A lone histidine sits among leucines and valines on a helical stretch of the target, the ABM domain of polyketide synthase CurD from Streptomyces cyaneus. That stretch and a neighboring strand form the site considered here, and the binder is a helical minibinder of 75 residues.

Target sequence: SRMRVTLLVDPSRRRQQEFLDAYEQMRDRVASVPDLGDQLCQSLENPSQWLITSEWAAPPYLAWVNSEDHLETVKPLQSCVRDLRSMRYGIV

Starting design: MTKEEIIEELLEIARDAKDKGDKDLLARGKRLVKKYGEVGQEGLEEILEEMKKSNSKDDKILYEILKKVYFVLNA

The predicted pose of the binder on its target:
Amino acid sequence: SRMRVTLLVDPSRRRQQEFLDAYEQMRDRVASVPDLGDQLCQSLENPSQWLITSEWAAPPYLAWVNSEDHLETVKPLQSCVRDLRSMRYGIV
Amino acid sequence: MTKEEIIEELLEIARDAKDKGDKDLLARGKRLVKKYGEVGQEGLEEILEEMKKSNSKDDKILYEILKKVYFVLNA
Repeated sequence: SRMRVTLLVDPSRRRQQEFLDAYEQMRDRVASVPDLGDQLCQSLENPSQWLITSEWAAPPYLAWVNSEDHLETVKPLQSCVRDLRSMRYGIV
Repeated sequence: MTKEEIIEELLEIARDAKDKGDKDLLARGKRLVKKYGEVGQEGLEEILEEMKKSNSKDDKILYEILKKVYFVLNA
């Protein structure tokens, strides 16, 4: 019942530091979630492309995405990325 | 509710936000899409793709508004 949530993101070049700051705020807000594995990655092939990838148990993930803290976390991301694609996978 | 009906409601929400500065846009959009599950998500993705291709100035504004709903649901 674990899942992988992956966000493909495209921060604008001029706002990359704002993106990094927003990511750190997210990490702080989810720091207490048990067994959360989280990584920020930049593509080696296309450095304008970034990946936020995390492993969750499903119940804490559902609680997180429905929370007010989640809403406040994603607002800064909206302002500094051009596109976002979200993908969720069940871990077999 | 059909995907096409959901798309029309998403457009109505986005137009309200454009015209009135709707402080409840994200809550309204999130609630609508979650109510209809997978069909709601598909509707949101479809209208975003259509608006991304448009050269209309108004559609570009609506695209940016609806993209915020996508972020809240999927980030």

Every structure and binding outcome here is predicted by computation, and none is measured. Each trial alters the best design so far, called the baseline. The first baseline is the starting design, which cannot be placed on the target with confidence.

## Trial 1: Position 63

Problem: What happens when Tyr63Arg trades an aromatic ring in the binder's fourth helix for a positive charge?

Solution: Predicted binding is about the same, and the baseline stays. Arginine can pair with acidic side chains, but neither version has a reliable pose in which to look for such a partner.

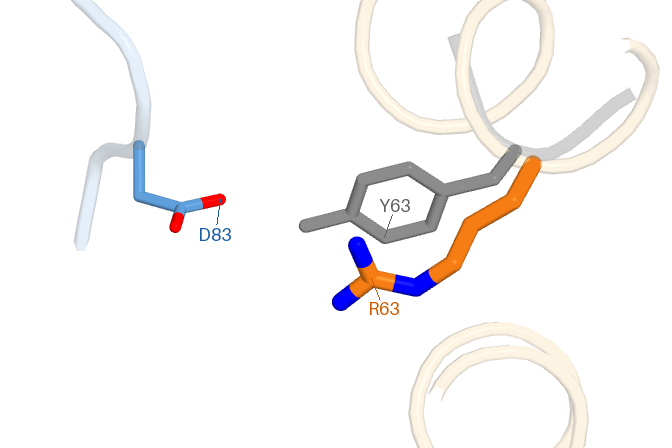
Tyr63Arg is shown near target Asp83, with the old side chain gray, the new one orange and the target residue blue. In every panel, a dashed line is a polar contact in that particular model; the description keeps to bonds found in a majority of the models.

## Trial 2: Position 34

Problem: Does Lys34Ser, which shortens a side chain and removes a charge in the binder's second helix, make a difference?

Solution: The variant is predicted to bind much as before, so lysine remains. Its placement is uncertain with either residue, leaving no contacts to compare.

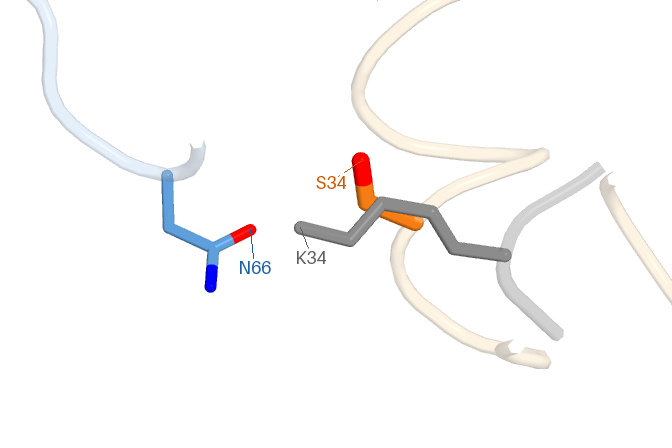
Lys34Ser is shown with target Asn66.

## Trial 3: Position 75

Problem: The binder ends in a loop alanine. How does it fare with Ala75Ile, a larger, branched hydrocarbon?

Solution: It is predicted to bind worse, and alanine stays. The extra bulk may be hard to accommodate, though there is no dependable pose to confirm a clash.

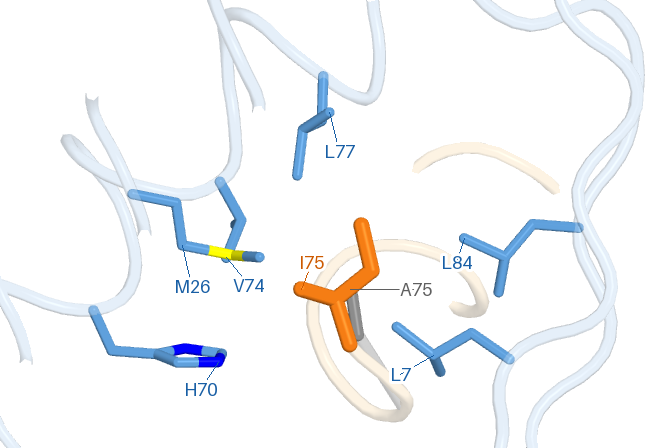
Ala75Ile appears among target Leu7, Met26, His70, Val74, Leu77 and Leu84.

## Trial 4: Position 75

Problem: What about Ala75Ser, which keeps the binder's last residue small but adds a hydroxyl?

Solution: Predicted binding is weaker, so serine is set aside. Size alone cannot cover both results at this position. Polarity may carry its own cost, although the contacts are still unresolved.

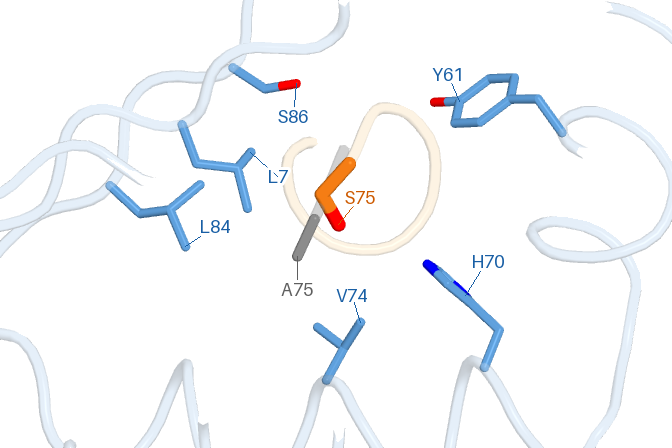
Ala75Ser appears among target Leu7, Tyr61, His70, Val74, Leu84 and Ser86.

## Trial 5: Positions 26 and 67

Problem: Leu26Met/Lys67Met puts flexible, nonpolar methionines into the binder's second and fourth helices. What follows?

Solution: Predicted binding hardly moves, and neither substitution is kept. One reshapes a hydrophobic side chain and the other removes a charge, but together they do not settle the binder on the target.

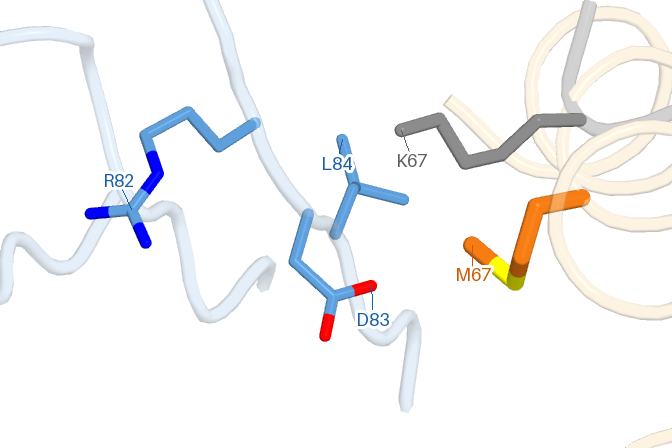
Lys67Met is shown with target Arg82, Asp83 and Leu84.

## Trial 6: Positions 71 and 74

Problem: How does the binder respond to Phe71Ile/Asn74Thr, which replaces a ring and an amide in its fourth helix with beta-branched side chains?

Solution: It is predicted to bind about as well as the baseline, which stands. No trustworthy pose emerges, and the paired result cannot tell us what either substitution does alone.

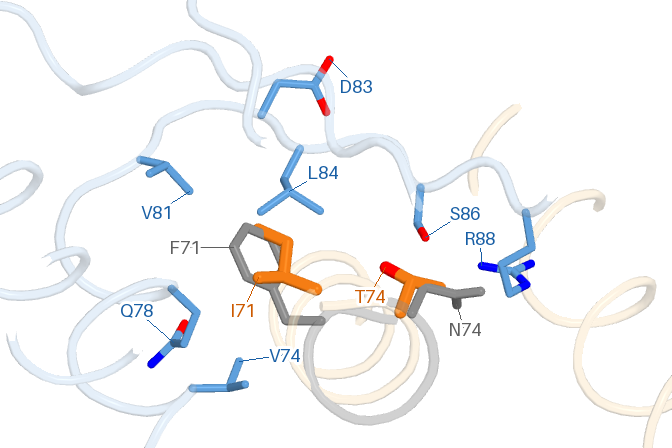
Phe71Ile/Asn74Thr is shown with target Val74, Gln78, Val81, Asp83, Leu84, Ser86 and Arg88.

## Trial 7: Position 71

Problem: What does Phe71Trp do by enlarging the aromatic side chain in the binder's fourth helix?

Solution: Predicted binding is weaker, and phenylalanine remains. Tryptophan offers more surface to bury but needs more room, which may be lacking here. Without a settled pose, that is only an inference.

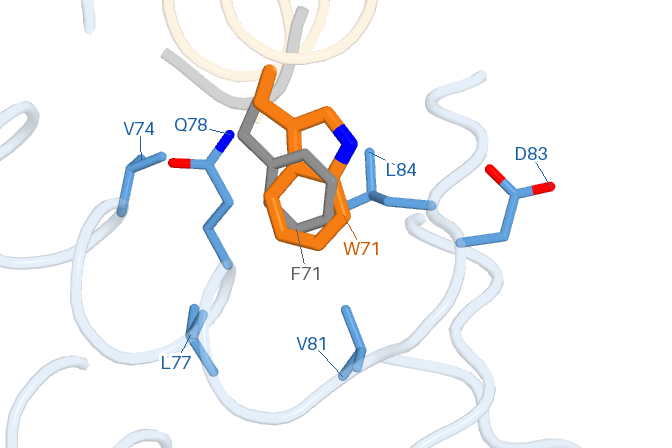
Phe71Trp appears beside target Val74, Leu77, Gln78, Val81, Asp83 and Leu84.

## Trial 8: Position 67

Problem: Lys67Gln keeps a polar side chain in the binder's fourth helix while dropping its charge. Does that matter?

Solution: Predicted binding is essentially unchanged, so lysine stays. Neither version docks convincingly, which means the result says little about the value of this charge in a formed interface.

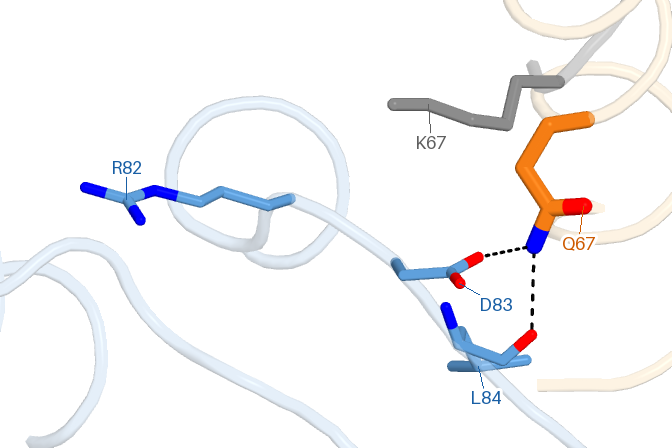
Lys67Gln is shown with target Arg82, Asp83 and Leu84.

## Trial 9: Position 75

Problem: Leucine branches farther from the backbone than isoleucine does. How does Ala75Leu fare at the binder's tip?

Solution: This variant is predicted to bind worse and is dropped. No firm contacts explain why, but with isoleucine, serine and leucine all behind alanine, the position seems to prefer something both small and nonpolar.

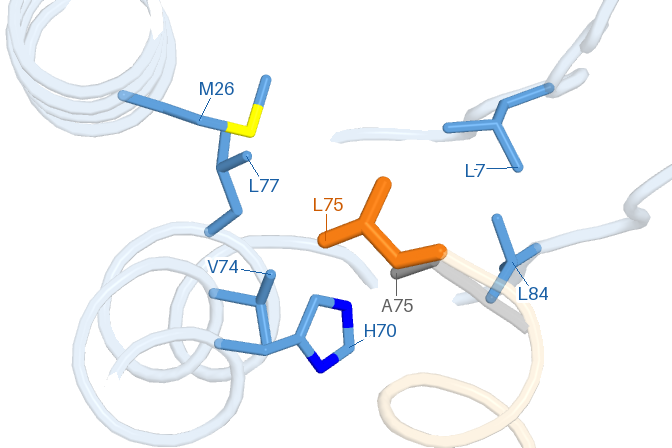
Ala75Leu appears among target Leu7, Met26, His70, Val74, Leu77 and Leu84.

## Trial 10: Positions 63 and 68

Problem: What comes of Tyr63His/Lys68Asn, which gives the binder's fourth helix a smaller ring and a short, neutral amide?

Solution: The pair leaves predicted binding about level, and the baseline holds. Both new side chains can form hydrogen bonds, but the binder's position is too uncertain to assign them partners.

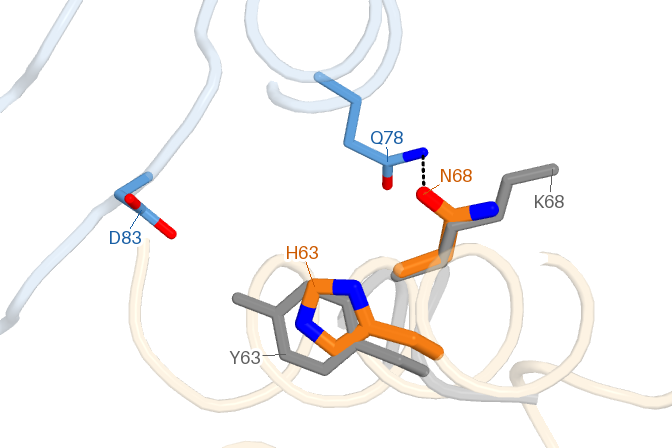
Tyr63His/Lys68Asn is shown with target Gln78 and Asp83.

## Trial 11: Position 68

Problem: Suppose Lys68His puts a compact, mostly neutral ring in place of this long, charged binder side chain. What should we expect?

Solution: There is no appreciable change in predicted binding, and lysine is retained. The binder still lacks a well-defined placement, so contacts offer no explanation.

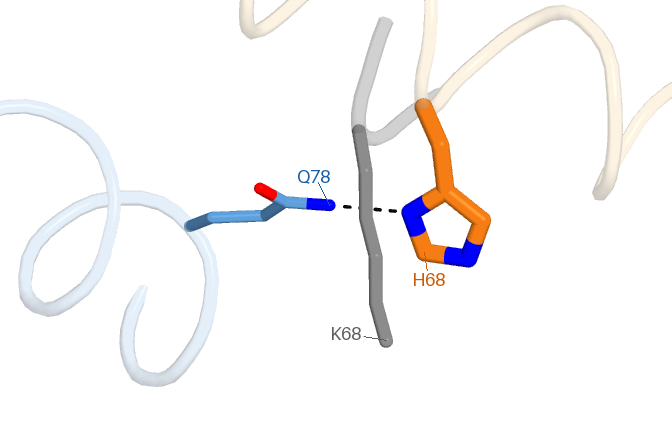
Lys68His is shown with target Gln78.

## Trial 12: Position 74

Problem: Near the end of the binder's fourth helix, Asn74His exchanges an amide for an imidazole ring. Are the two interchangeable?

Solution: The histidine variant is predicted to bind worse, so asparagine stays. The ring may suit this helix end less well than asparagine or the small threonine of trial 6, though no reliable pose supports that reading.

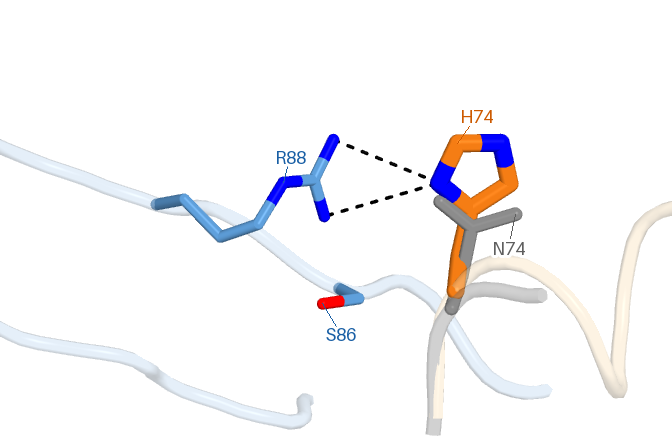
Asn74His is shown with target Ser86 and Arg88.

## Trial 13: Positions 30 and 71

Problem: Lys30Trp/Phe71Ile adds an aromatic side chain to the binder's second helix and removes one from its fourth. What is the net effect?

Solution: Predicted binding is far stronger, and the pair enters the baseline. Where there was no dependable pose, there is now a defined interface. Binder Trp30 lies against target Asn66, Ser67, Glu68 and Leu71, while binder Ile71 nestles against target Leu77, Val81, Asp83 and Leu84.

The broad indole plausibly covers the target's helical surface better than a mobile lysine, and isoleucine suits the aliphatic patch nearby. Phe71Ile brings no gain alongside Asn74Thr in trial 6, but neither of the present substitutions is tested alone, so the credit belongs to the pair.

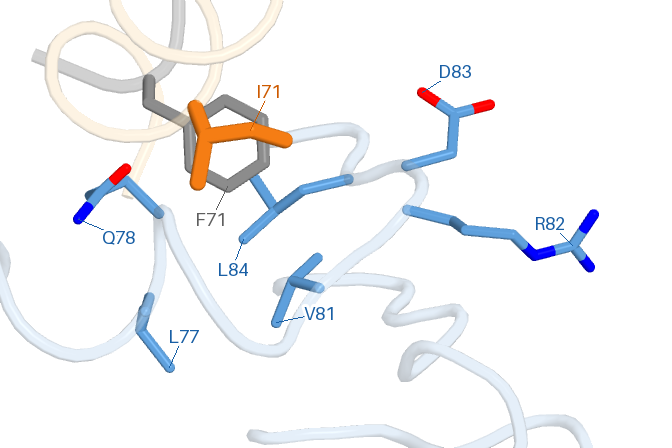
Phe71Ile appears beside target Leu77, Gln78, Val81, Arg82, Asp83 and Leu84.

## Trial 14: Position 73

Problem: What happens when Leu73Val trims a hydrophobic side chain in the binder's fourth helix?

Solution: The design is predicted to bind better, and valine is carried forward. Both leucine and valine only graze target His70, so the contact changes lie elsewhere. Binder Trp30 gains a hydrogen bond to that histidine, while binder Lys34 loses one to target Asn66. The shorter side chain may let the binder settle in a way that favors the indole's hydrogen bond.

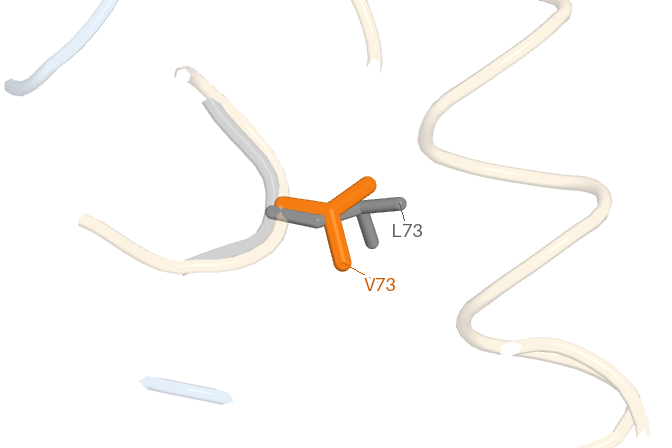
Leu73Val is shown with no target residue close enough to draw.

## Trial 15: Position 70

Problem: Tyr70Trp swaps a phenol for an indole in the binder's fourth helix. How does the design respond?

Solution: Predicted binding stays about the same, and tyrosine remains. Tyrosine only brushes target Leu84, whereas tryptophan forms a hydrogen bond to its backbone. Binder Lys68 also gains a hydrogen bond to target Gln78, and binder Ile71 exchanges its packing against Leu84 for packing against Gln78. Added hydrogen bonds need not bring a net gain, perhaps because polar groups must give up water to form them.

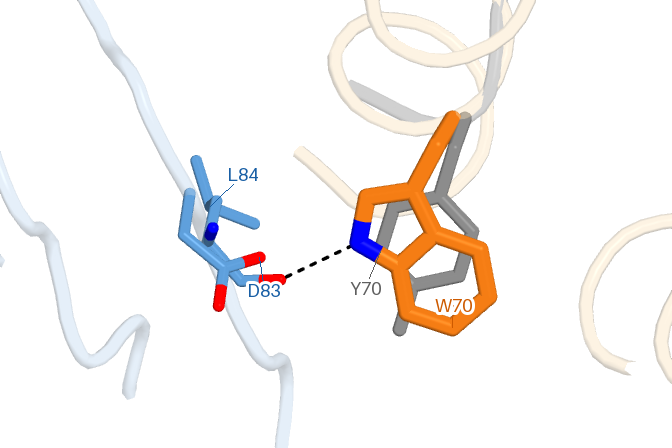
Tyr70Trp is shown with target Asp83 and Leu84.

## Trial 16: Position 25

Problem: Does anything change when Leu25Phe makes a hydrophobic residue in the binder's second helix aromatic?

Solution: Predicted binding is stronger, and phenylalanine joins the baseline. Neither residue keeps any lasting contact with the target, but binder Lys68 gains a hydrogen bond to target Gln78. That bond also appears in trial 15 without benefit, so it is an incomplete explanation. The ring may instead improve the packing of the binder's own helices.

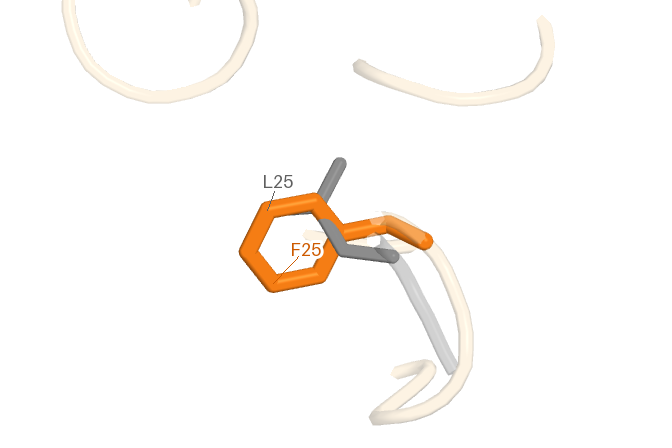
Leu25Phe is shown without target residues, as none lies near enough.

## Trial 17: Position 68

Problem: Lys68Ala cuts a long side chain in the binder's fourth helix down to a methyl group. What is the result?

Solution: The variant is predicted to bind about equally well, and the baseline keeps lysine. Lysine rests against target Gln78 and hydrogen-bonds to it, backbone included, while alanine preserves only the packing. Those bonds apparently add little, or alanine's preference for helices offsets their loss.

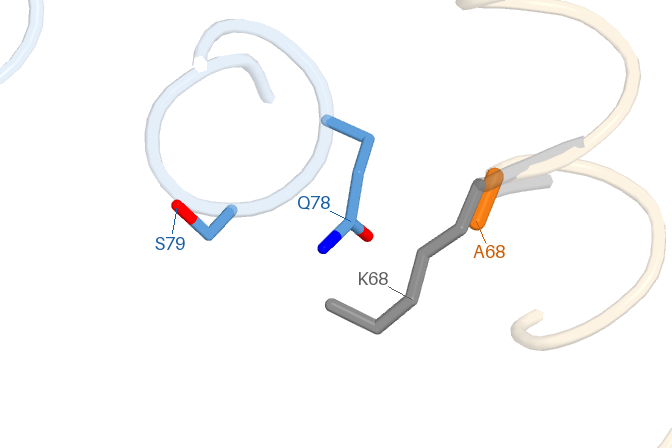
Lys68Ala is shown with target Gln78 and Ser79.

## Trial 18: Position 15

Problem: In the binder's first helix, Arg15Lys exchanges one positive residue for another. Does the choice matter?

Solution: Predicted binding is much the same, so arginine stays. Neither side chain engages the target consistently, and the charge is conserved, which fits the lack of an effect.

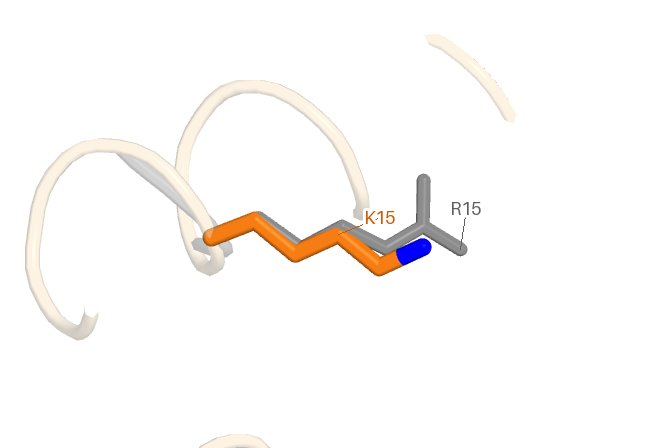
Arg15Lys is shown with no target residue within drawing range.

## Trial 19: Positions 33 and 71

Problem: Val33Met/Ile71Trp enlarges hydrophobic side chains in the binder's second and fourth helices. Where does that leave the design?

Solution: It is predicted to bind far worse, and both substitutions are discarded. Binder position 33 has no sustained target contact either way. Binder Ile71 sits against target Leu77 and Val81 in the baseline, but tryptophan lies along Arg82, Asp83 and Leu84 instead.

Binder Trp30 loses its hydrogen bond to target His70, and binder Lys67 loses its packing and salt bridge with target Asp83. New contacts do not compensate: binder Leu26 meets target Lys75, binder Lys34 hydrogen-bonds to target Asn66, and the backbone of binder Asn74 bonds to target Arg88. An oversized ring displacing the interface would agree with trial 7, though the methionine may share the blame.

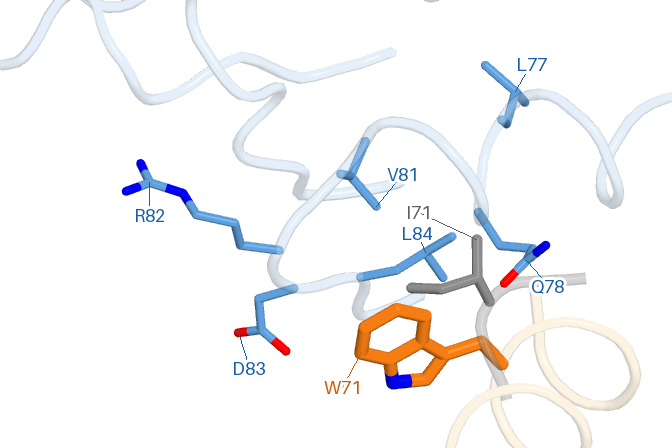
Ile71Trp appears beside target Leu77, Gln78, Val81, Arg82, Asp83 and Leu84.

## What the target wants

The best design overall carries Leu25Phe/Lys30Trp/Phe71Ile/Leu73Val. It is predicted to bind far better than the start, with a confidently modelled interface.

Final sequence: MTKEEIIEELLEIARDAKDKGDKDFLARGWRLVKKYGEVGQEGLEEILEEMKKSNSKDDKILYEILKKVYIVVNA

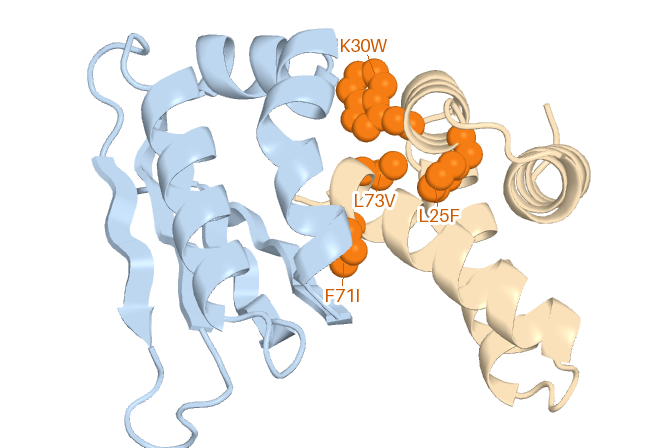
The whole final complex shows the target in pale blue and the binder in pale orange, with side chains that differ from the start as orange spheres.

The predictions favor a binder that presents its second and fourth helices, with a broad aromatic side chain at position 30 and a compact aliphatic one at 71. Binder Trp30 covers target Asn66, Ser67, Glu68 and Leu71 and hydrogen-bonds to His70, the target's lone histidine. Binder Ile71 meets target Leu77 and Val81, and binder Val72 extends the packing to target Leu71, Val74 and Gln78. Binder Phe25 and Val73 appear to help indirectly.

Around this center, the modelled interface pairs positive binder side chains with target acids, Arg31 with Glu68 and Lys67 with Asp83. Binder Leu26 and Lys68 lean on target Gln78, although the hydrogen bonds of Lys68 seem dispensable. Binder Lys34 bonds to the backbone of target Val65. At the binder's tip, the backbones of Asn74 and Ala75 bond to target Ser86 and His70 respectively, and the alanine touches target Val74.

The predictions argue against tryptophan at binder position 71. On the less certain evidence of designs without a settled pose, they also disfavor histidine at 74 and favor keeping position 75 small and nonpolar.